A tyrosine in a loop between two strands is the most distinctive residue of this site on the DUF1934 domain-containing protein from Erysipelotrichaceae. Beside it lies a largely hydrophobic patch bordered by charged side chains, which an 86-residue helical minibinder is modelled to cover. All structures and changes in binding described here are computed, and none has been checked by experiment.

Target sequence: MTPMKVHVKLIQQDLLAKETRIIADTDALLKENRLSYFEGNQYRHDISFLEDEIVLQRRGDFSSLTRISHLGNGTSEVSSPYGVMKLDVQLCDYRQEAGRWMVEYKVMDGTDAASHLRLIWEIVYPA

Starting binder: MSEDEFKPSAENLRKFRRAVRGRRIPFSDISVKLFVFRFLFKALKSGDKELIEEARKLFDAVKEHATGRFAKKYARKLEELLEELE

The predicted pose of the binder on its target:
Amino acid sequence: MTPMKVHVKLIQQDLLAKETRIIADTDALLKENRLSYFEGNQYRHDISFLEDEIVLQRRGDFSSLTRISHLGNGTSEVSSPYGVMKLDVQLCDYRQEAGRWMVEYKVMDGTDAASHLRLIWEIVYPA
Amino acid sequence: MSEDEFKPSAENLRKFRRAVRGRRIPFSDISVKLFVFRFLFKALKSGDKELIEEARKLFDAVKEHATGRFAKKYARKLEELLEELE
Repeated sequence: MTPMKVHVKLIQQDLLAKETRIIADTDALLKENRLSYFEGNQYRHDISFLEDEIVLQRRGDFSSLTRISHLGNGTSEVSSPYGVMKLDVQLCDYRQEAGRWMVEYKVMDGTDAASHLRLIWEIVYPA
Repeated sequence: MSEDEFKPSAENLRKFRRAVRGRRIPFSDISVKLFVFRFLFKALKSGDKELIEEARKLFDAVKEHATGRFAKKYARKLEELLEELE
């Protein structure tokens, strides 16, 4: 299947800090359930909403691979030249519609939530 | 519980600090903030005078990024440890 060129706007809501940021607003490639794009010139994102899990991958000097089961448990592995760190994550909600993908999850430090994030991809298809 | 494999050498601490000063660290990501603070904690607890000195310099460079209640709590723990080691 040939990838489709779309436009994506990634909005990050930090629900603990009550802050909203636009992480990316750029052209992207969509192939099946995988959305690929760059955050600035530094980080490649590969986002997959799969049958049993959501996979968030960010590649750069600091890389992360977050895998969240639809059952609610997940992990995030952060890799860098300085080492590797693994975190537990907990799914709160997710939705996948043609023009809008959303995942909401907590990043855990032990039993405490270090963050509570909602990521929203607004996707515009070609005419 | 996650298991961490940090590499806190004097060379890595200096490289990390240069990356911070060059604004190449994505501090908008809470996972990256956690990485930095846990990395610093490991270096400060190493008992190695060179690592502790370099870790102090890195902490000074990153403490402005300790935003939010959670990250500030970690920064206070690191500051307390630094005072104890002096």

The tyrosine is the target's Tyr82. Each step mutates the parent sequence, the best binder so far, and is judged against it. Mutations always refer to the binder.

## Step 1: Positions 19 and 29

Ala19Glu replaces a helix 1 residue that grazes target Tyr82, and Asp29Tyr removes a loop salt bridge to target Arg58. The modelled interface improves, and both mutations enter the parent sequence. Binder Glu19 hydrogen-bonds to Tyr82 and packs against it, while Tyr29 lies against Arg58 and hydrogen-bonds to target Glu39. Longer side chains that combine packing with polar contacts may explain the gain.

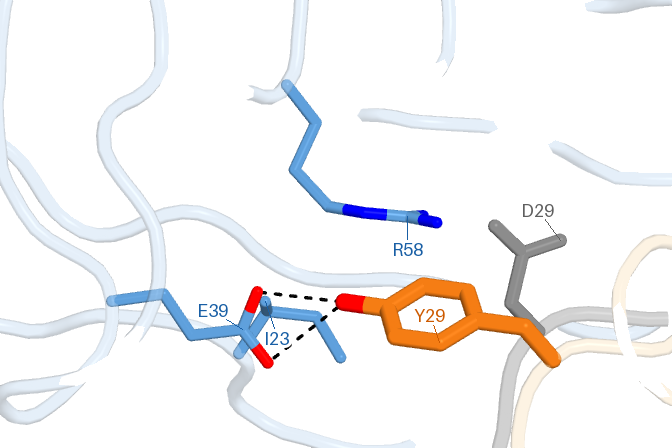
Asp29Tyr near target Ile23, Glu39 and Arg58, with the old side chain gray, the new one orange and target residues blue. Each close-up shows one of several predicted models, with close polar atoms joined by dashes; a bond that most other predictions lack is treated as absent in the text.

## Step 2: The N-terminal loop

Phe6Tyr alters a residue resting on target Met85, and Lys7Leu one that packs on target Tyr82 and shares a backbone hydrogen bond with it. The predicted effect is strongly negative. Tyr6 keeps Met85 and adds target Gly83, but Leu7 makes no lasting contact, so losing the backbone pairing is a plausible cause.

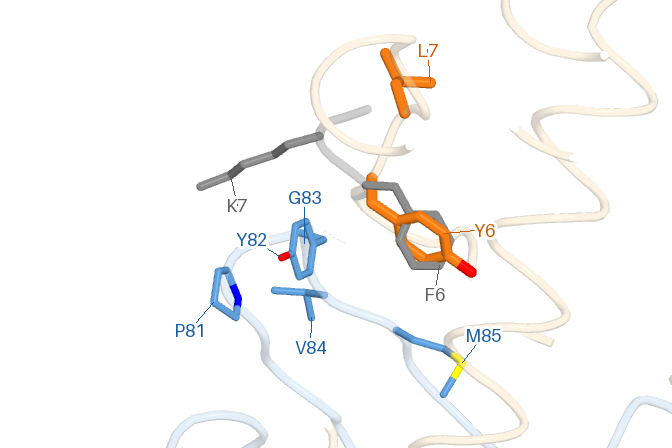
Phe6Tyr and Lys7Leu beside target residues Pro81 through Met85.

## Step 3: Positions 7 and 70

Lys7Asn revisits that loop residue, while Phe70Trp enlarges a helix 4 ring touching target Asp109 and Ala114. Predicted binding is essentially unchanged, and the parent sequence stays. Asn7 preserves the backbone bond, suggesting that lysine itself is dispensable. Trp70 hydrogen-bonds to Asp109, but binder Tyr74 lets go of it, perhaps an even exchange.

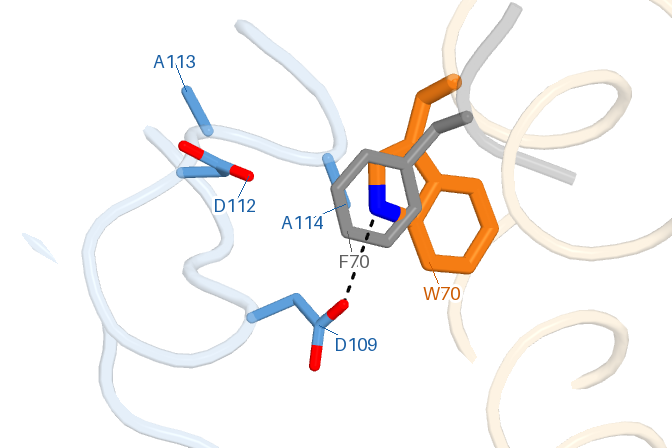
Phe70Trp with target Asp109, Asp112, Ala113 and Ala114.

## Step 4: Positions 15 and 30

Lys15Arg changes a helix 1 contact with target Tyr82, and Ile30Pro a contact with target Ser115 at the start of helix 2. The modelled interface holds level, so neither is kept. Arg15 still meets Tyr82, and Pro30 touches target Ser115 and Leu117. Proline is often tolerated in the first turn of a helix.

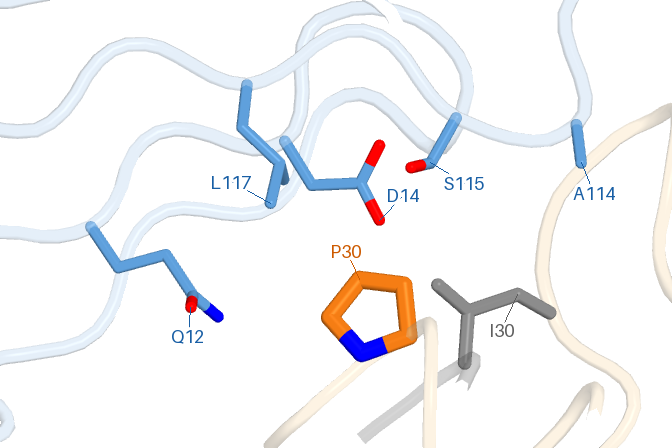
Ile30Pro among target Gln12, Asp14, Ala114, Ser115 and Leu117.

## Step 5: Positions 3, 26, 35 and 70

Glu3Val, Pro26Gly, Phe35Ser and Phe70Leu come together. On the target, Glu3 touches Lys86, Pro26 touches Tyr43 and Phe62, and Phe70 touches Asp109 and Ala114. Phe35, in helix 2, nestles among Phe62, Val78 and residues Tyr82 through Met85. The set is predicted to destabilize the complex severely, and no reliable binding mode emerges. Emptying the central hydrophobic patch with serine is the likeliest cause, though it is not isolated.

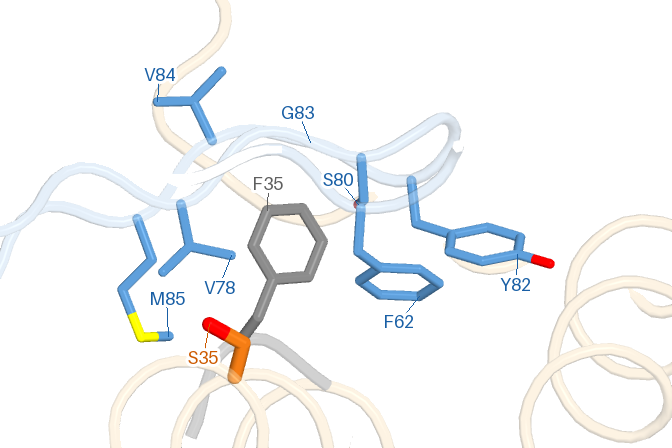
Phe35Ser with target Phe62, Val78, Tyr82 and Met85.

## Step 6: Positions 16 and 38

Phe16Trp enlarges a helix 1 residue contacting target Phe62 and Tyr82. Arg38Trp replaces a helix 2 residue that lies on target Met85 and forms a salt bridge with Asp109. The pair is expected to hurt badly, and the binder's placement becomes uncertain. Crowding by the bulky rings or loss of the charge pair could be responsible.

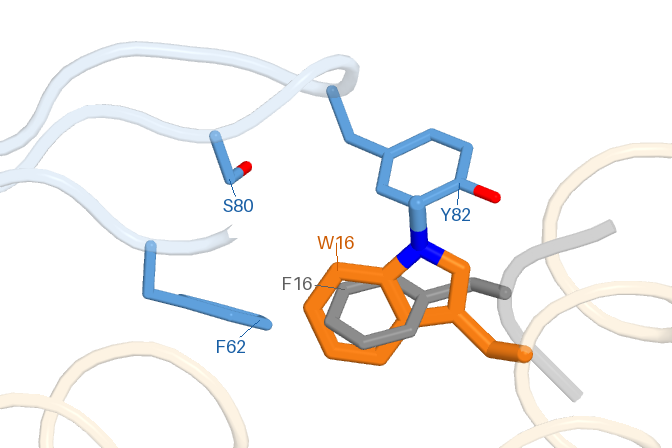
Phe16Trp beside target Phe62, Ser80 and Tyr82.

## Step 7: Positions 29 and 34

Tyr29Thr shortens the residue spanning target Glu39 and Arg58, and Leu34Phe enlarges a helix 2 contact with target Met85 and Leu87. The modelled interface deteriorates sharply. Thr29 hydrogen-bonds to Arg58 but loses Glu39. Phe34 additionally reaches target Val107, yet binder Arg38 loses its salt bridge, so the ring may disturb its neighbours.

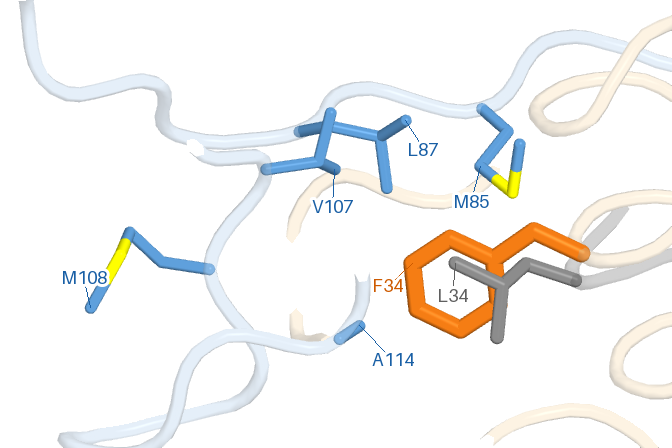
Leu34Phe near target Met85, Leu87, Val107 and Ala114.

## Step 8: Positions 7, 12, 38 and 73

Lys7Val and Asn12Tyr change residues touching target Tyr82, while Arg38Val and Lys73Glu remove salt bridges to target Asp109 and Asp112, respectively. The combination is predicted to diminish binding greatly, leaving no dependable model of the complex. Removing positive charge and adding negative charge probably suits this acidic edge poorly.

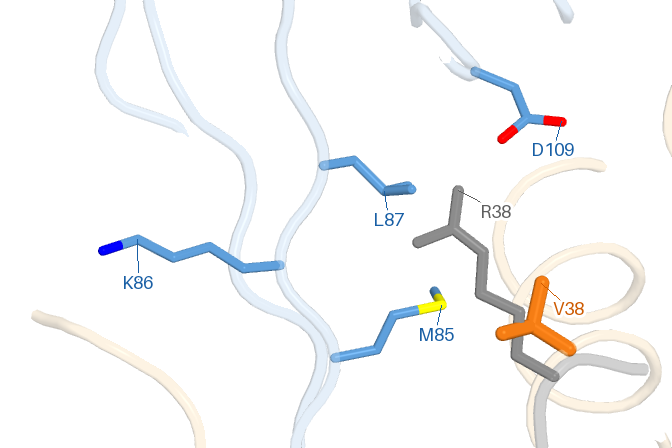
Arg38Val laid onto the parent's pose, near target Met85, Leu87 and Asp109.

## Step 9: Positions 35 and 74

Phe35Arg replaces the central ring, and Tyr74Glu a helix 4 hydrogen-bond partner of target Asp109. The predicted effect is heavily negative, and the binder finds no convincing position. Arginine would bury a charge in the hydrophobic patch, and glutamate would face another acid. Either could be costly.

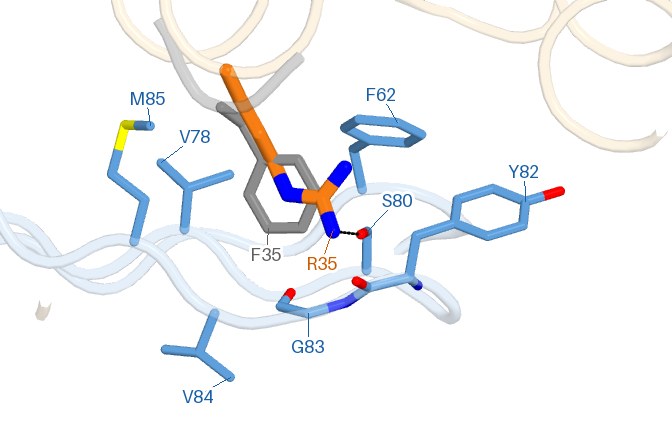
Phe35Arg with target Phe62, Val78, Tyr82 and Met85.

## Step 10: Positions 15, 28, 39 and 70

Lys15Ala and Phe39Tyr alter contacts with target Tyr82, the latter from helix 2. Ser28Asp changes a loop residue brushing target Arg21, and Phe70Tyr the ring against target Asp109 and Ala114. Together they are expected to hurt. Asp28 gains a salt bridge to Arg21 and Tyr70 a hydrogen bond to Asp109. However, Ala15 hardly reaches Tyr82 and binder Glu19 stops packing on it, which may outweigh those additions.

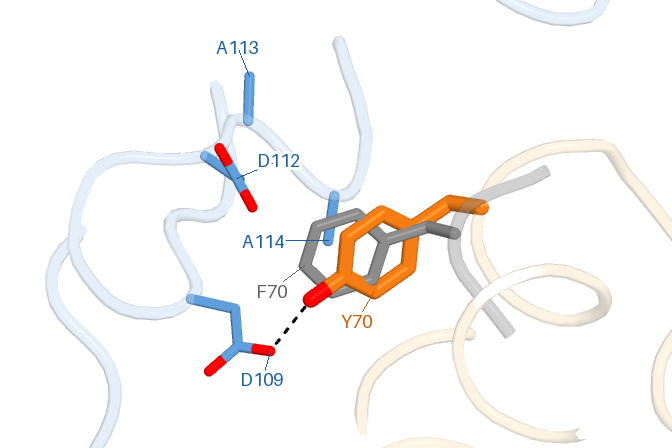
Phe70Tyr beside target Asp109, Asp112 and Ala114.

## Step 11: Positions 3, 16, 70 and 74

Glu3Ser changes a contact with target Lys86, and Phe16Met the ring against target Phe62 and Tyr82. Phe70His and Tyr74Lys both alter neighbours of target Asp109. This set is predicted to boost binding, and all four join the parent sequence. Ser3 has no stable contact, and Met16 keeps Tyr82 while losing Phe62. His70 hydrogen-bonds to Asp109 and Lys74 forms a salt bridge with it. Better complementing that acid is a reasonable explanation, although no single mutation can be credited.

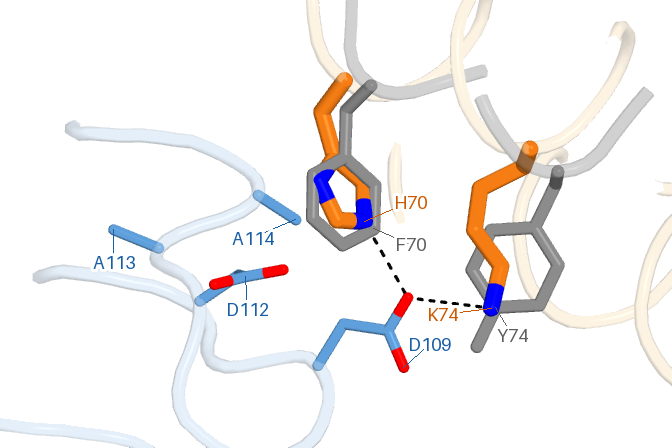
Phe70His and Tyr74Lys facing target Asp109, Asp112, Ala113 and Ala114.

## Step 12: Positions 39 and 68

Phe39Tyr again adds a hydroxyl beside target Tyr82, now with Gly68Lys at a loop position that makes no lasting contact. The modelled interface deteriorates. Tyr39 still packs on Tyr82 and Lys68 pairs with the target's Glu19, but binder Asp4 and Lys7 lose their hydrogen bonds to the target backbone. Loosening of the N-terminal loop may cost more than the salt bridge supplies.

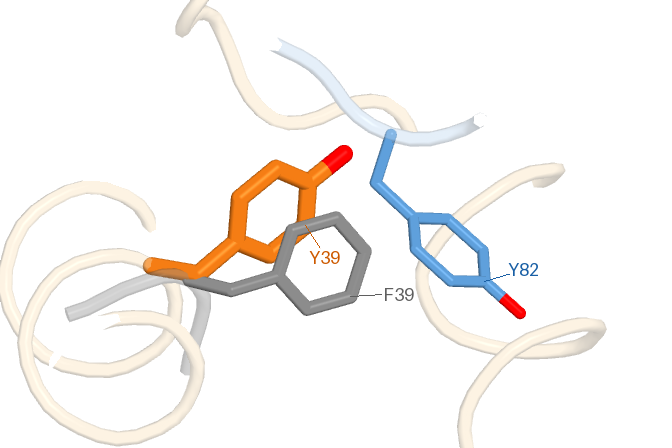
Phe39Tyr beside target Tyr82.

## Step 13: Positions 2 and 68

Ser2Asn accompanies Gly68Lys, and neither original residue holds a steady contact. The predicted effect is negative. Asn2 remains free, while Lys68 forms salt bridges with target Asp14 and Glu19. The binder's own Glu19 stops packing on target Tyr82. The contacts explain little, though the loop may need glycine's flexibility.

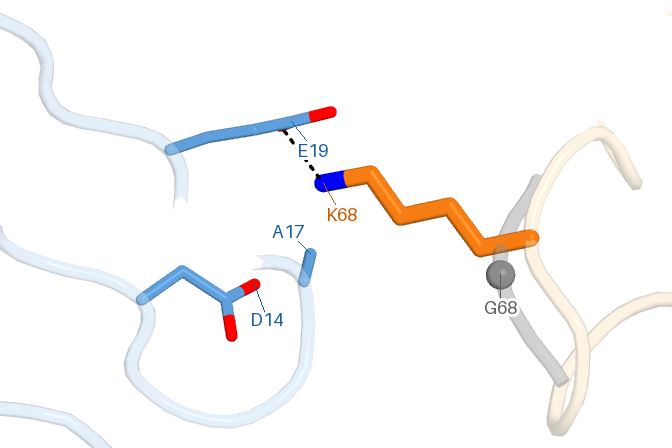
Gly68Lys near target Asp14, Ala17 and Glu19.

## Step 14: Positions 12, 26, 29 and 70

Asn12Glu changes a contact with target Tyr82, and Pro26Asp one with target Tyr43 and Phe62. Tyr29Asp and His70Phe restore starting residues, removing hydrogen bonds to target Glu39 and Asp109. These mutations are predicted to diminish binding. Both aspartates pair with target Arg58, but Asp26 also sits near Glu39, and binder Lys7 releases Tyr82. Repulsion and lost packing probably offset the salt bridges.

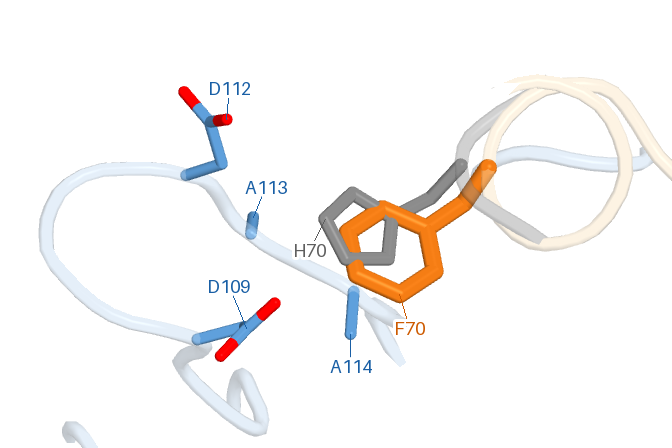
His70Phe with target Asp109, Asp112 and Ala114.

## Step 15: Positions 2 and 30

Ser2Asn returns with Ile30Asn, which replaces a side chain now touching target Val107, Ala114 and Ser115. The predicted effect is neutral, and the parent sequence is retained. Asn30 keeps Ser115 and hydrogen-bonds to target Asp14, so this position seems to accept polarity. The result also points to Gly68Lys as the likelier liability in step 13.

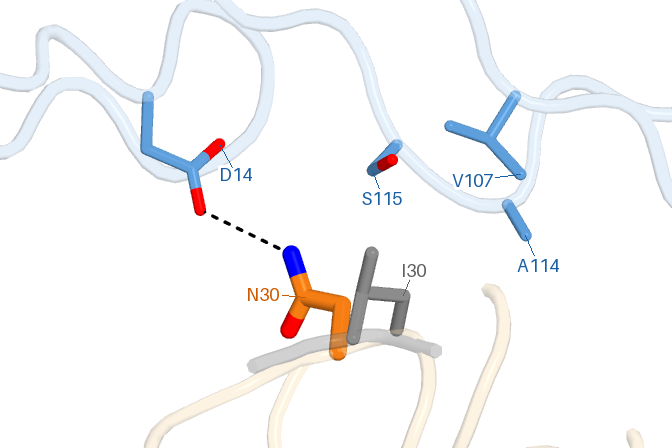
Ile30Asn among target Asp14, Val107, Ala114 and Ser115.

## Step 16: Positions 12, 29, 32 and 70

Asn12Asp alters the contact with target Tyr82, and Val32Thr a helix 2 contact with target Phe62. Tyr29Asp and His70Phe again remove the bonds to target Glu39 and Asp109. The changes are predicted to destabilize the complex markedly. Asp12 and Thr32 keep their partners and Asp29 pairs with target Arg58, but binder Asp4, Phe6 and Lys7 all lose contacts. A loosened N-terminal loop and a hydroxyl against Phe62 may both contribute.

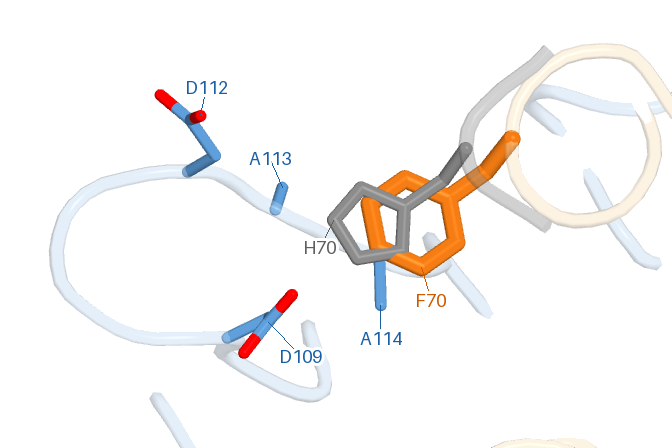
His70Phe near target Asp109, Ala113 and Ala114.

## Step 17: Positions 5, 32, 39 and 70

Glu5Asn changes a loop residue whose backbone pairs with target Val84. Val32Tyr, Phe39Trp and His70Tyr enlarge residues touching target Phe62, Tyr82 and Asp109, respectively. The modelled interface deteriorates greatly. All keep those partners, and Tyr32 adds contacts including target Tyr43, Arg58 and Val78. Yet binder Asp4 and Lys7 lose their bonds to the target backbone, suggesting that the added bulk shifts the binder.

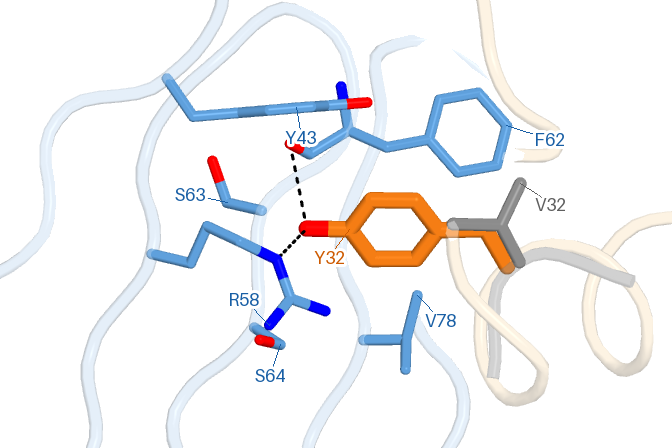
Val32Tyr among target Tyr43, Arg58, Phe62, Ser63 and Val78.

## Step 18: Positions 30 and 70

Ile30Pro replaces the contact with target Val107, Ala114 and Ser115, and His70Phe removes a hydrogen bond to target Asp109. Predicted binding stays about the same, and neither is adopted. Pro30 touches target Ser115 and Leu117, while Phe70 still packs on Asp109 and Ala114. Histidine's hydrogen bond therefore appears not to be essential.

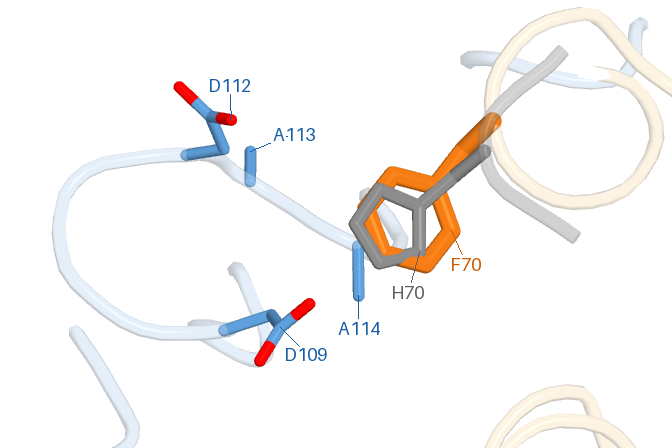
His70Phe beside target Asp109, Asp112, Ala113 and Ala114.

## What the target favors

The best design comes from step 11 and is predicted to bind far better than the start. It carries Glu3Ser, Phe16Met, Ala19Glu, Asp29Tyr, Phe70His and Tyr74Lys.

Final binder: MSSDEFKPSAENLRKMRREVRGRRIPFSYISVKLFVFRFLFKALKSGDKELIEEARKLFDAVKEHATGRHAKKKARKLEELLEELE

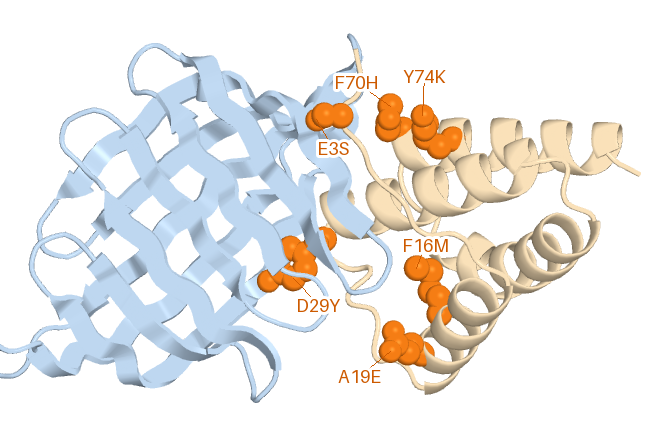
The final complex, with the target pale blue, the binder pale orange and side chains that differ from the start as orange spheres.

Because mutations were tested in groups, individual preferences remain inferences. The predictions favor a hydrophobic centre, with binder Phe35 on the patch formed by target Phe62, Val78 and Met85, flanked by the moderately sized Val32 and Leu34. They favor surrounding target Tyr82 with binder Asn12, Lys15, Met16, Glu19 and Phe39, while binder residues 4 to 7 hydrogen-bond to the target backbone.

At the edges, the models prefer binder Tyr29 across target Glu39 and Arg58, and positive residues at binder positions 38, 73 and 74 facing target Asp109 and Asp112. Binder position 70 accepts several aromatic rings, and position 30 tolerates proline or asparagine.

The predictions argue against small or charged residues at binder position 35, extra bulk around the centre, acids facing the target's acids, and lysine in place of binder Gly68. A new contact at the edge is seldom expected to help if it comes with a looser hold on target Tyr82 and the adjoining strand.